# Side-chain swaps in a nanobody against a DUF6504 protein

The nanobody covers a patch of strands and adjoining loops on a DUF6504 domain-containing protein from Nocardiopsaceae, a surface where arginines lie beside valine and isoleucine side chains. Every structure and outcome here reflects a computer's prediction of the interface, and none comes from an experiment.

Target sequence: MAGRDYGVPVQVWDHYGRPTRFAWQGRIHVVQQILDHWVTVREDYSGNGKRPERVFWRVRAGVGAGLGLYELRYDSTTEDWLLARTG

Starting nanobody: QVQLQESGGGLVQPGGSLRLSCAASGTDVSRHDMGWYRQAPGKERELVASIFPEGITDYAESVEGRFTISRDNVKNTLYLQMNSLKPEDTAMYYCRDLDENSWGQGTQVTVSS

Here is the predicted structure of the unmutated complex.
Amino acid sequence: MAGRDYGVPVQVWDHYGRPTRFAWQGRIHVVQQILDHWVTVREDYSGNGKRPERVFWRVRAGVGAGLGLYELRYDSTTEDWLLARTG
Amino acid sequence: QVQLQESGGGLVQPGGSLRLSCAASGTDVSRHDMGWYRQAPGKERELVASIFPEGITDYAESVEGRFTISRDNVKNTLYLQMNSLKPEDTAMYYCRDLDENSWGQGTQVTVSS
């Protein structure tokens, strides 16, 4: 199925911020290739001079028949990762 | 600088076994996600086995139960034990440090009667 939007928490292992693998649906998905990454900064308020950032990573991950495309999101304010999209 | 050197490939009959080695320098195999890949003629390079710092391993379905990835942290060396080899396992095998995105030069495995 082409492109699905998710907002599910995932455990991600990283190397200096770059994702290297993530756990989803009971399986480890090894990040085999970074296809793109970008940063968004919310300008909605913040108040304290610090602006929250979200870093998105578009990756090719998994192994064999399970190899696929994913988007992972890191949020600097919550310090957590979401699986933002599959496909 | 990360350097990875594979060895142990060769010609083997179907059903045979080989053990590949990947000697590493400039990196610590016990602290990085490490993997073995293979590339058959005319095909894309594919991940077949991974080992992670915590000791967890993961395998492609095509090799699960036949291949075992391991490491020797004292020798800073990654291994791939390949049993019950089939002609479709014929490929160039590469070691990769996934954290550093570093590759070895490869070692040829040929399974032929």

Numbering runs sequentially along each chain, with no antibody scheme. Swaps are always in the nanobody, and each mutant is compared with the baseline, the best design so far.

## Aspartate 58 to glutamine, aspartate 99 to leucine

Asp58 in CDR2 only grazes the target's Ile28 and Val63. Asp99 in CDR3 rests against target His15 and hydrogen-bonds through its backbone to target Arg18.

The mutant is predicted to bind more tightly and becomes the baseline. Gln58 lies against the target's Arg27 and Ile28, bonding to the Ile28 backbone, while Leu99 keeps the old contacts and adds target Thr20. The binder's Tyr59 gains a backbone hydrogen bond to Arg27, although its Asp33 and Arg96 lose bonds to Thr20 and Gln32. A closer fit along the Arg27–Ile28 strand may outweigh those losses.

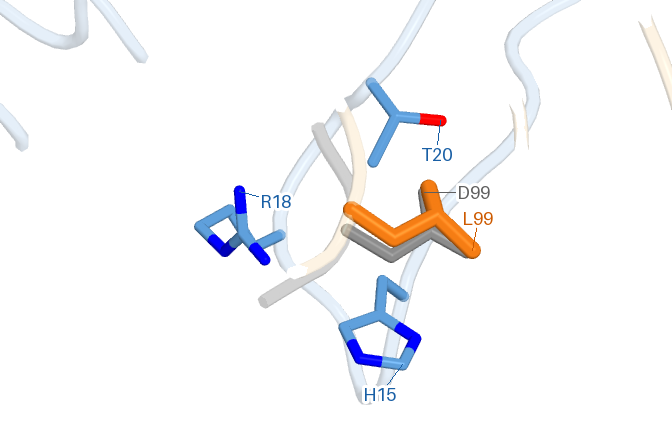
Aspartate 99 to leucine near target His15, Arg18 and Thr20, with the old side chain gray, the new one orange and target residues blue. Each close-up shows one of several predicted models, with close polar atoms joined by dashes; the text follows the consensus of the predictions, so the two can differ.

## Aspartate 33 to serine, glutamine 58 to arginine

Asp33 in CDR1 forms a salt bridge with target Arg21, and Gln58 sits along target Arg27 and Ile28.

The pair is computed to be strongly unfavorable, with no reliable placement of the nanobody. Serine gives up a charge complementary to Arg21, and arginine brings a like charge toward Arg27. Either could be responsible.

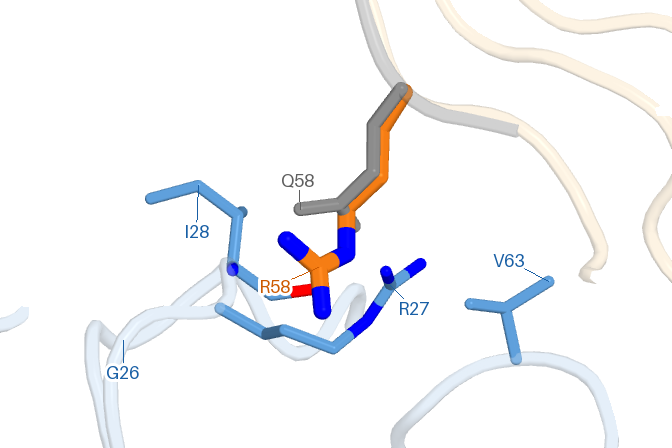
Glutamine 58 to arginine near target Arg27, Ile28 and Val63.

## Serine 50 to phenylalanine, arginine 96 to asparagine

Ser50 in CDR2 brushes target Val30, and Arg96 in CDR3 brushes target Gln32.

A large predicted loss follows, and the binding position becomes uncertain. There may be too little room for a phenyl ring beside Val30, or asparagine may lack arginine's reach.

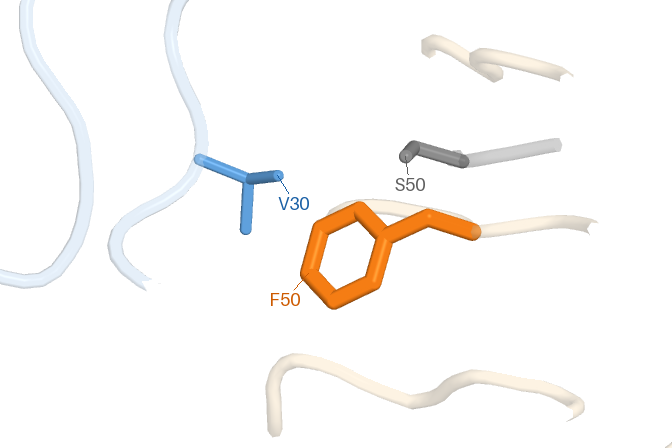
Serine 50 to phenylalanine beside target Val30.

## Serine 50 to phenylalanine, leucine 99 to glutamine

Ser50 lies at the edge of target Val30. Leu99 touches the target's His15 and Thr20, with its backbone bonded to Arg18.

This mutant is expected to be a much weaker binder and has no well-defined pose. Phe50 is common to this loss and the previous one, which suggests crowding, though it is never tested alone.

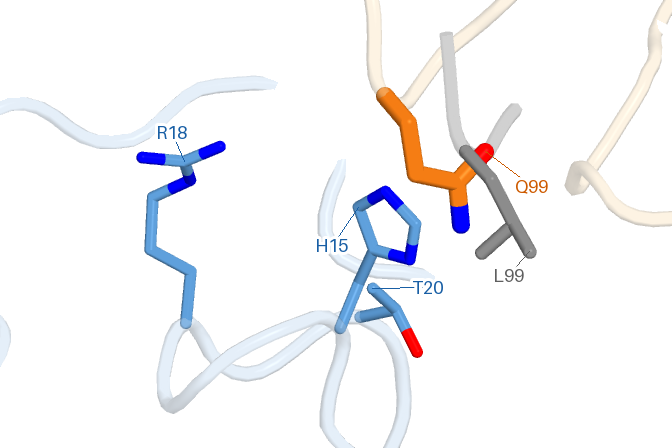
Leucine 99 to glutamine near target His15, Arg18 and Thr20.

## Aspartate 28 to threonine, proline 53 to serine

The binder's Asp28 in CDR1 has no lasting target contact, and Pro53 in CDR2 just reaches target Arg21.

The result is a predicted gain, and both swaps join the baseline. Thr28 stays clear of the target and Ser53 still only skims Arg21, while the binder's Glu100 gains a hydrogen bond to target His15. The swapped residues' contacts do not explain the improvement.

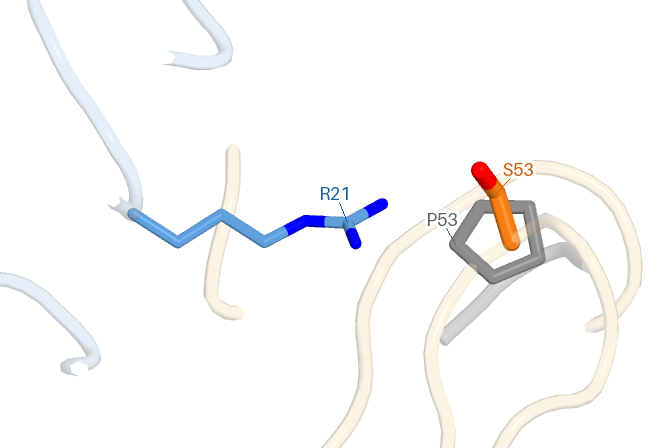
Proline 53 to serine beside target Arg21.

## Aspartate 33 to glycine, glutamate 100 to valine

Asp33 pairs with target Arg21, and Glu100 in CDR3 hydrogen-bonds to target His15.

The mutant is predicted to bind far more weakly, without a dependable pose. Neither new side chain can replace those polar interactions, so the cost may come from both sites.

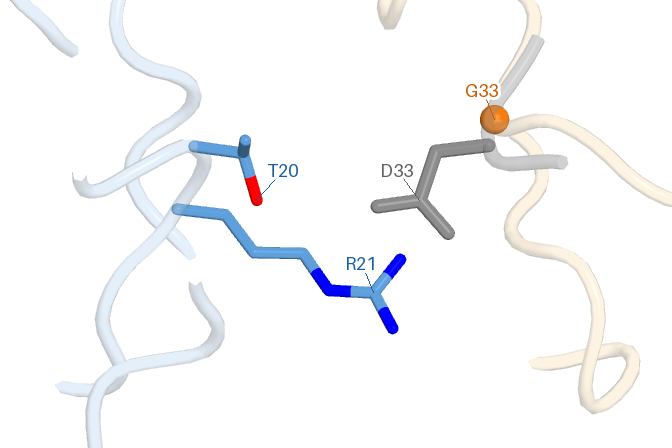
Aspartate 33 to glycine near target Thr20 and Arg21.

## Phenylalanine 52 to asparagine, serine 53 to tryptophan

Phe52 in CDR2 nestles against the target's Arg21, Ile28 and Val30. Ser53 lightly touches Arg21.

These swaps are computed to be very unfavorable, leaving the docking unresolved. Asparagine is probably too small and polar to cover the greasy patch, and tryptophan may crowd the loop.

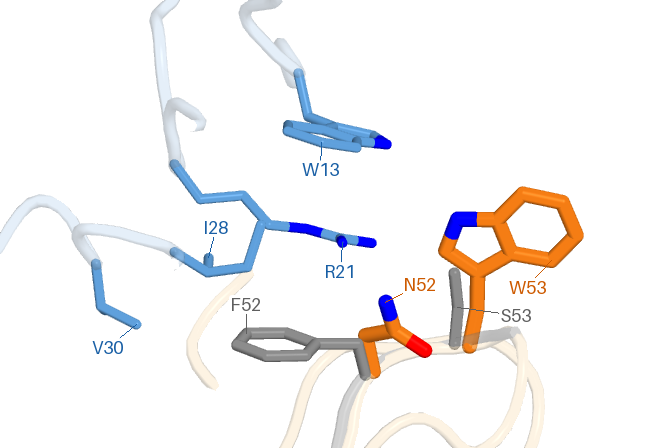
Phenylalanine 52 to asparagine and serine 53 to tryptophan near target Trp13, Arg21, Ile28 and Val30.

## Serine 50 to aspartate, phenylalanine 52 to arginine

Both old residues face target Val30, Ser50 loosely and Phe52 closely, and the ring also meets target Arg21 and Ile28.

A far weaker binder is expected, and no clear complex emerges. Placing charges against nonpolar side chains is likely costly, and Arg52 could also repel Arg21.

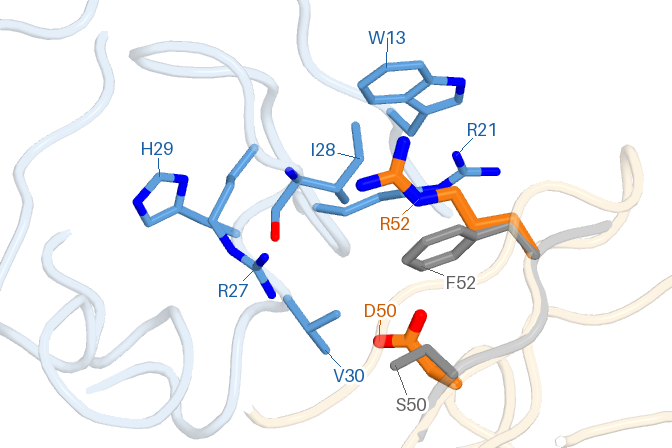
Serine 50 to aspartate and phenylalanine 52 to arginine near target Arg21, Ile28 and Val30.

## Aspartate 33 to histidine, asparagine 101 to tyrosine

Asp33 holds its salt bridge to target Arg21, while Asn101 in CDR3 grazes target Arg18.

The predicted loss is large. His33 only skims the target's Thr20, Val30 and Val31, and Tyr101 skims target Ile34. The binder's Gln58 moves from Arg27 toward Val30 and loses its bond to Ile28, while its Leu47 leaves Val63. The nanobody appears to slide, perhaps because the charge pairing is gone.

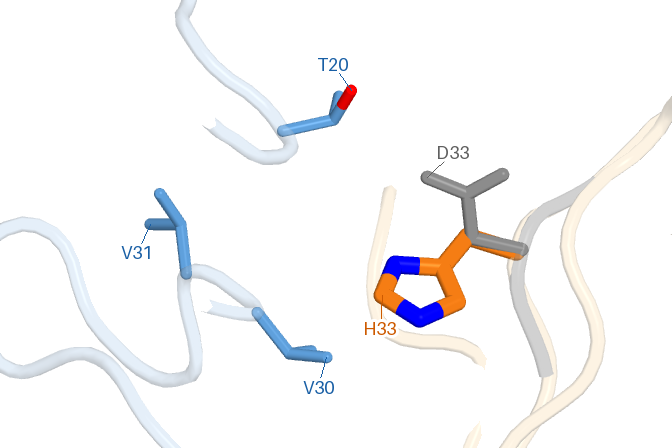
Aspartate 33 to histidine near target Thr20, Val30 and Val31.

## Glutamine 58 to valine, leucine 99 to valine

Gln58 touches target Arg27 and bonds to the target's Ile28 backbone. Leu99 contacts the target's His15, Arg18 and Thr20.

Binding is predicted to be much weaker. Val58 makes only glancing contacts, and Val99 keeps His15 and Arg18 but misses Thr20. The binder's Tyr59 and Glu100 lose their hydrogen bonds, though Arg96 regains one to target Gln32. Valine branches close to the backbone, which may disturb the neighboring residues.

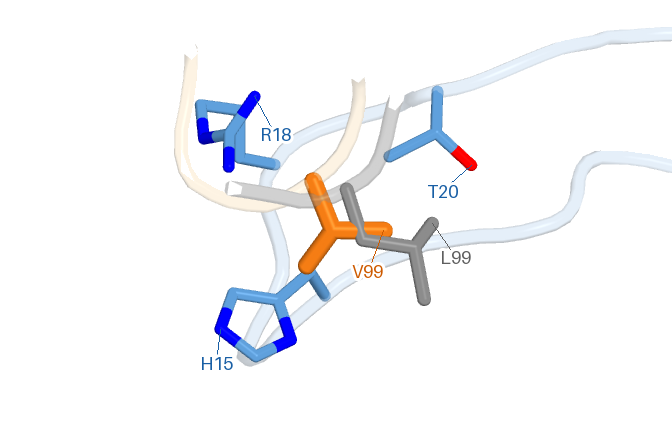
Leucine 99 to valine near target His15, Arg18 and Thr20.

## Serine 53 to tyrosine, glutamate 54 to methionine

Ser53 sits at the fringe of target Arg21, and Glu54 in CDR2 forms a salt bridge with it.

The combination is computed to be strongly unfavorable, and its pose is uncertain. Methionine cannot pair with arginine's charge, and tyrosine may be too bulky here.

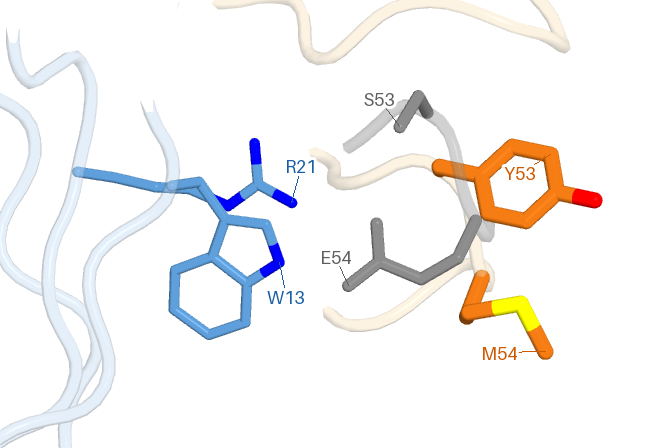
Serine 53 to tyrosine and glutamate 54 to methionine near target Trp13 and Arg21.

## Aspartate 33 to serine, tyrosine 59 to aspartate

Asp33 engages target Arg21, and Tyr59 in CDR2 hydrogen-bonds through its backbone to target Arg27.

This is a large predicted loss with no settled binding position. Aspartate could in principle keep the backbone bond, so suspicion falls on the missing charge at 33, although tyrosine may also support the nanobody's own fold.

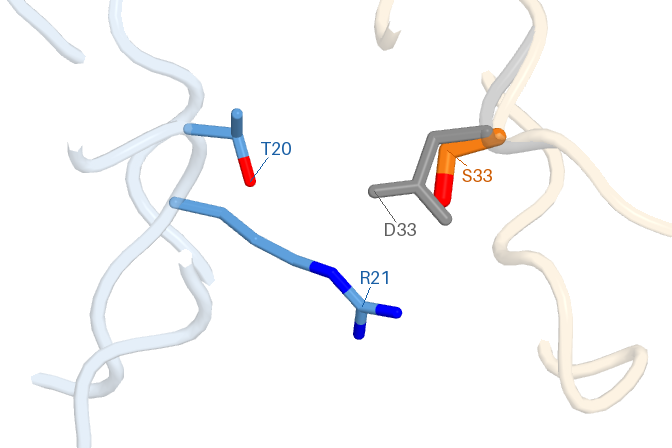
Aspartate 33 to serine near target Thr20 and Arg21.

## Serine 53 to proline, glutamine 58 to alanine

Ser53 brushes target Arg21, and Gln58 lies against target Arg27 and Ile28, bonding to the latter's backbone.

Predicted binding is about unchanged, so the baseline stays. Pro53 has no steady contact, while Ala58 still touches Ile28. The binder's Arg96 gains a bond to target Gln32, but Asp33 loses its salt bridge and Leu98 and Leu99 lose contact with target Val30 and Thr20. Neither the Gln58 hydrogen bond nor the Asp33 bridge seems indispensable in this setting.

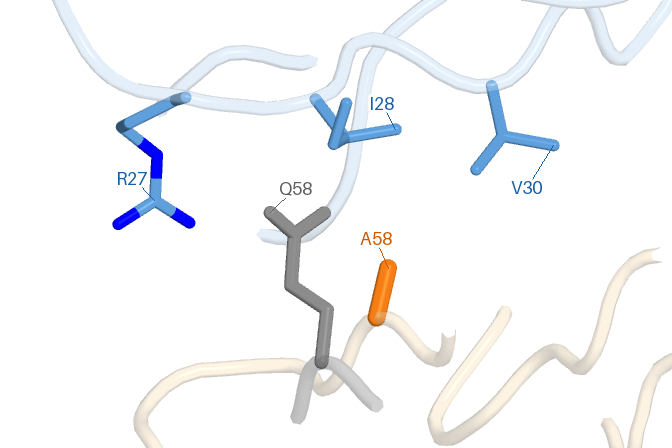
Glutamine 58 to alanine near target Arg27, Ile28 and Val30.

## Leucine 98 to isoleucine, leucine 99 to aspartate

Leu98 in CDR3 rests on target Val30, and Leu99 contacts the target's His15, Arg18 and Thr20.

The mutant is expected to be a stronger binder and becomes the baseline. Ile98 keeps Val30, and the restored Asp99 keeps His15 and Arg18 while releasing Thr20. The binder's Arg45 and Arg96 gain backbone-involving hydrogen bonds to target Gln32 and Val31, respectively, as its Tyr37 loses a bond to Gln32. Isoleucine may seat the loop better, or aspartate may suit the nearby positive Arg18.

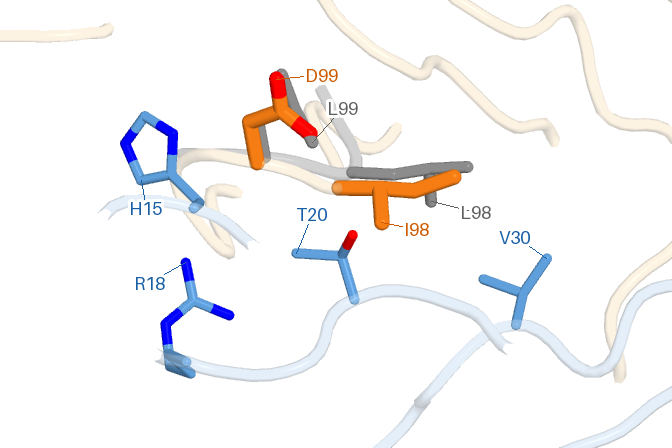
Leucine 98 to isoleucine and leucine 99 to aspartate near target His15, Arg18, Thr20 and Val30.

## Aspartate 33 to leucine, glutamate 100 to proline

Asp33 bridges to target Arg21, and Glu100 now only grazes target His15 and Arg18.

The swaps are computed to be highly unfavorable, with no trustworthy docking. Leucine resembles aspartate in shape but lacks its charge, and proline may distort CDR3.

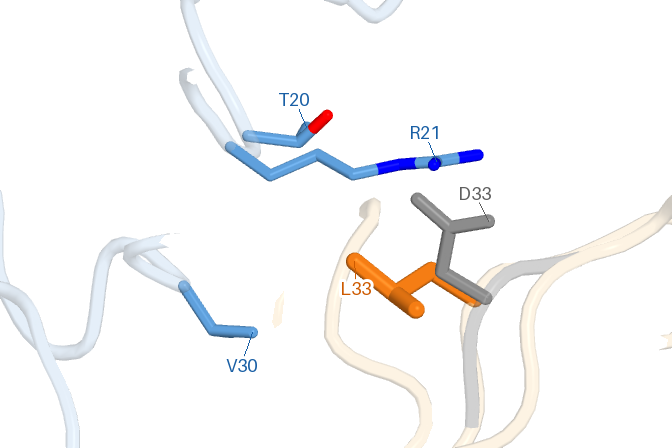
Aspartate 33 to leucine near target Thr20, Arg21 and Val30.

## Aspartate 33 to threonine, arginine 96 to threonine

Asp33 pairs with target Arg21, and Arg96 hydrogen-bonds to the backbone of target Val31.

The mutant is predicted to bind much more weakly. Neither threonine holds a steady contact. The binder's Tyr37 and Leu47 pick up interactions with target Gln32, but Arg45 and Tyr59 lose their backbone bonds. Short, neutral side chains apparently cannot replace these charged ones.

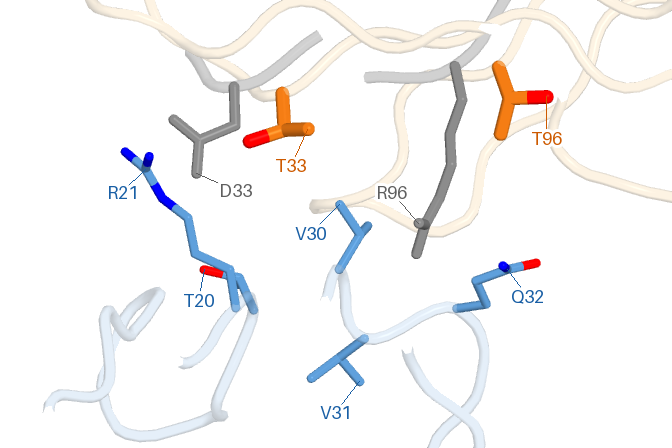
Aspartate 33 to threonine and arginine 96 to threonine near target Arg21, Val31 and Gln32.

## Phenylalanine 52 to tyrosine, glutamate 54 to tyrosine

Phe52 covers the target's Arg21, Ile28 and Val30, and Glu54 pairs with Arg21.

A large predicted loss results, and the pose is undetermined. Tyr52 keeps the ring, so the lost charge at 54 is a plausible cause, although the added hydroxyl at 52 may also fit poorly.

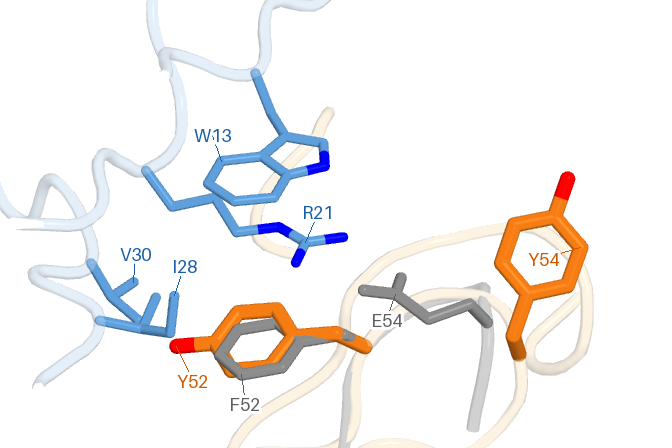
Phenylalanine 52 to tyrosine and glutamate 54 to tyrosine near target Trp13, Arg21, Ile28 and Val30.

## Glutamine 58 to glutamate, asparagine 101 to glutamate

Gln58 touches target Ile28 and bonds to its backbone. Asn101 skims target Arg18 and Gln32.

This mutant is expected to be a much weaker binder, even though Glu101 forms a salt bridge with Arg18. Glu58 still touches Ile28 but loses the hydrogen bond, and the binder's Arg45 and Tyr59 lose their backbone bonds while Tyr37 regains its bond to Gln32. Since alanine at 58 was tolerated, the Ile28 bond alone is an unlikely explanation. The added charges may pull the interface out of alignment.

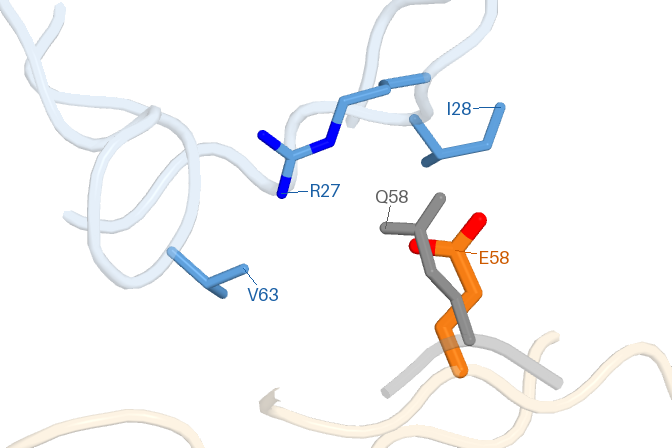
Glutamine 58 to glutamate near target Arg27, Ile28 and Val63.

## What this target wants from a binder

The best design carries aspartate 28 to threonine, proline 53 to serine, aspartate 58 to glutamine and leucine 98 to isoleucine. It has a confidently modelled interface and is predicted to bind far more tightly than the starting nanobody.

Final nanobody: QVQLQESGGGLVQPGGSLRLSCAASGTTVSRHDMGWYRQAPGKERELVASIFSEGITQYAESVEGRFTISRDNVKNTLYLQMNSLKPEDTAMYYCRDIDENSWGQGTQVTVSS

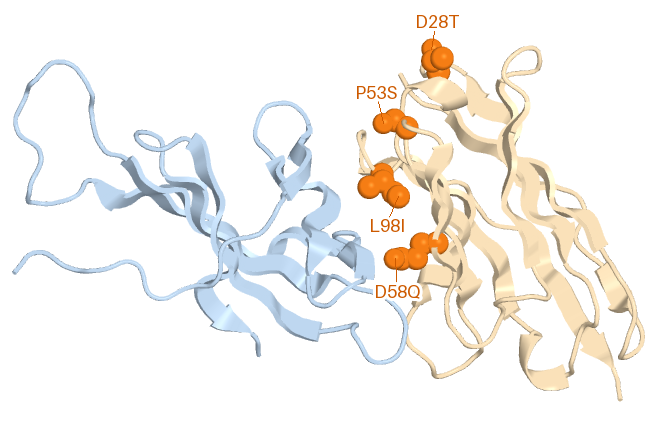
The whole final complex, with the target pale blue, the binder pale orange and side chains that differ from the start as orange spheres.

Because the swaps come in pairs, preferences at single positions are inferences. The predictions favor acidic side chains at binder positions 33 and 54, facing target Arg21, and every mutant replacing either has a large predicted loss. They also favor nonpolar cover for the target's Ile28, Val30 and Val63, supplied by Phe52, Leu47 and Ile98.

Around that center, the favored design uses hydrogen bonds involving the backbone. The binder's Gln58 and Tyr59 hold target Ile28 and Arg27, its long Arg96 reaches target Val31, and its Arg45 bonds to target Gln32 beside Tyr37. Asp99 meets target His15 and Arg18, where leucine is also tolerated.

The predictions favor small residues at 50 and 53 and glutamine at 58, with alanine a workable alternative. They disfavor mutants with bulky rings at 50 or 53, a replaced Phe52, a shortened Arg96, or valine, arginine or glutamate at 58. An extra salt bridge to Arg18 brings no predicted benefit when backbone hydrogen bonds are lost alongside it.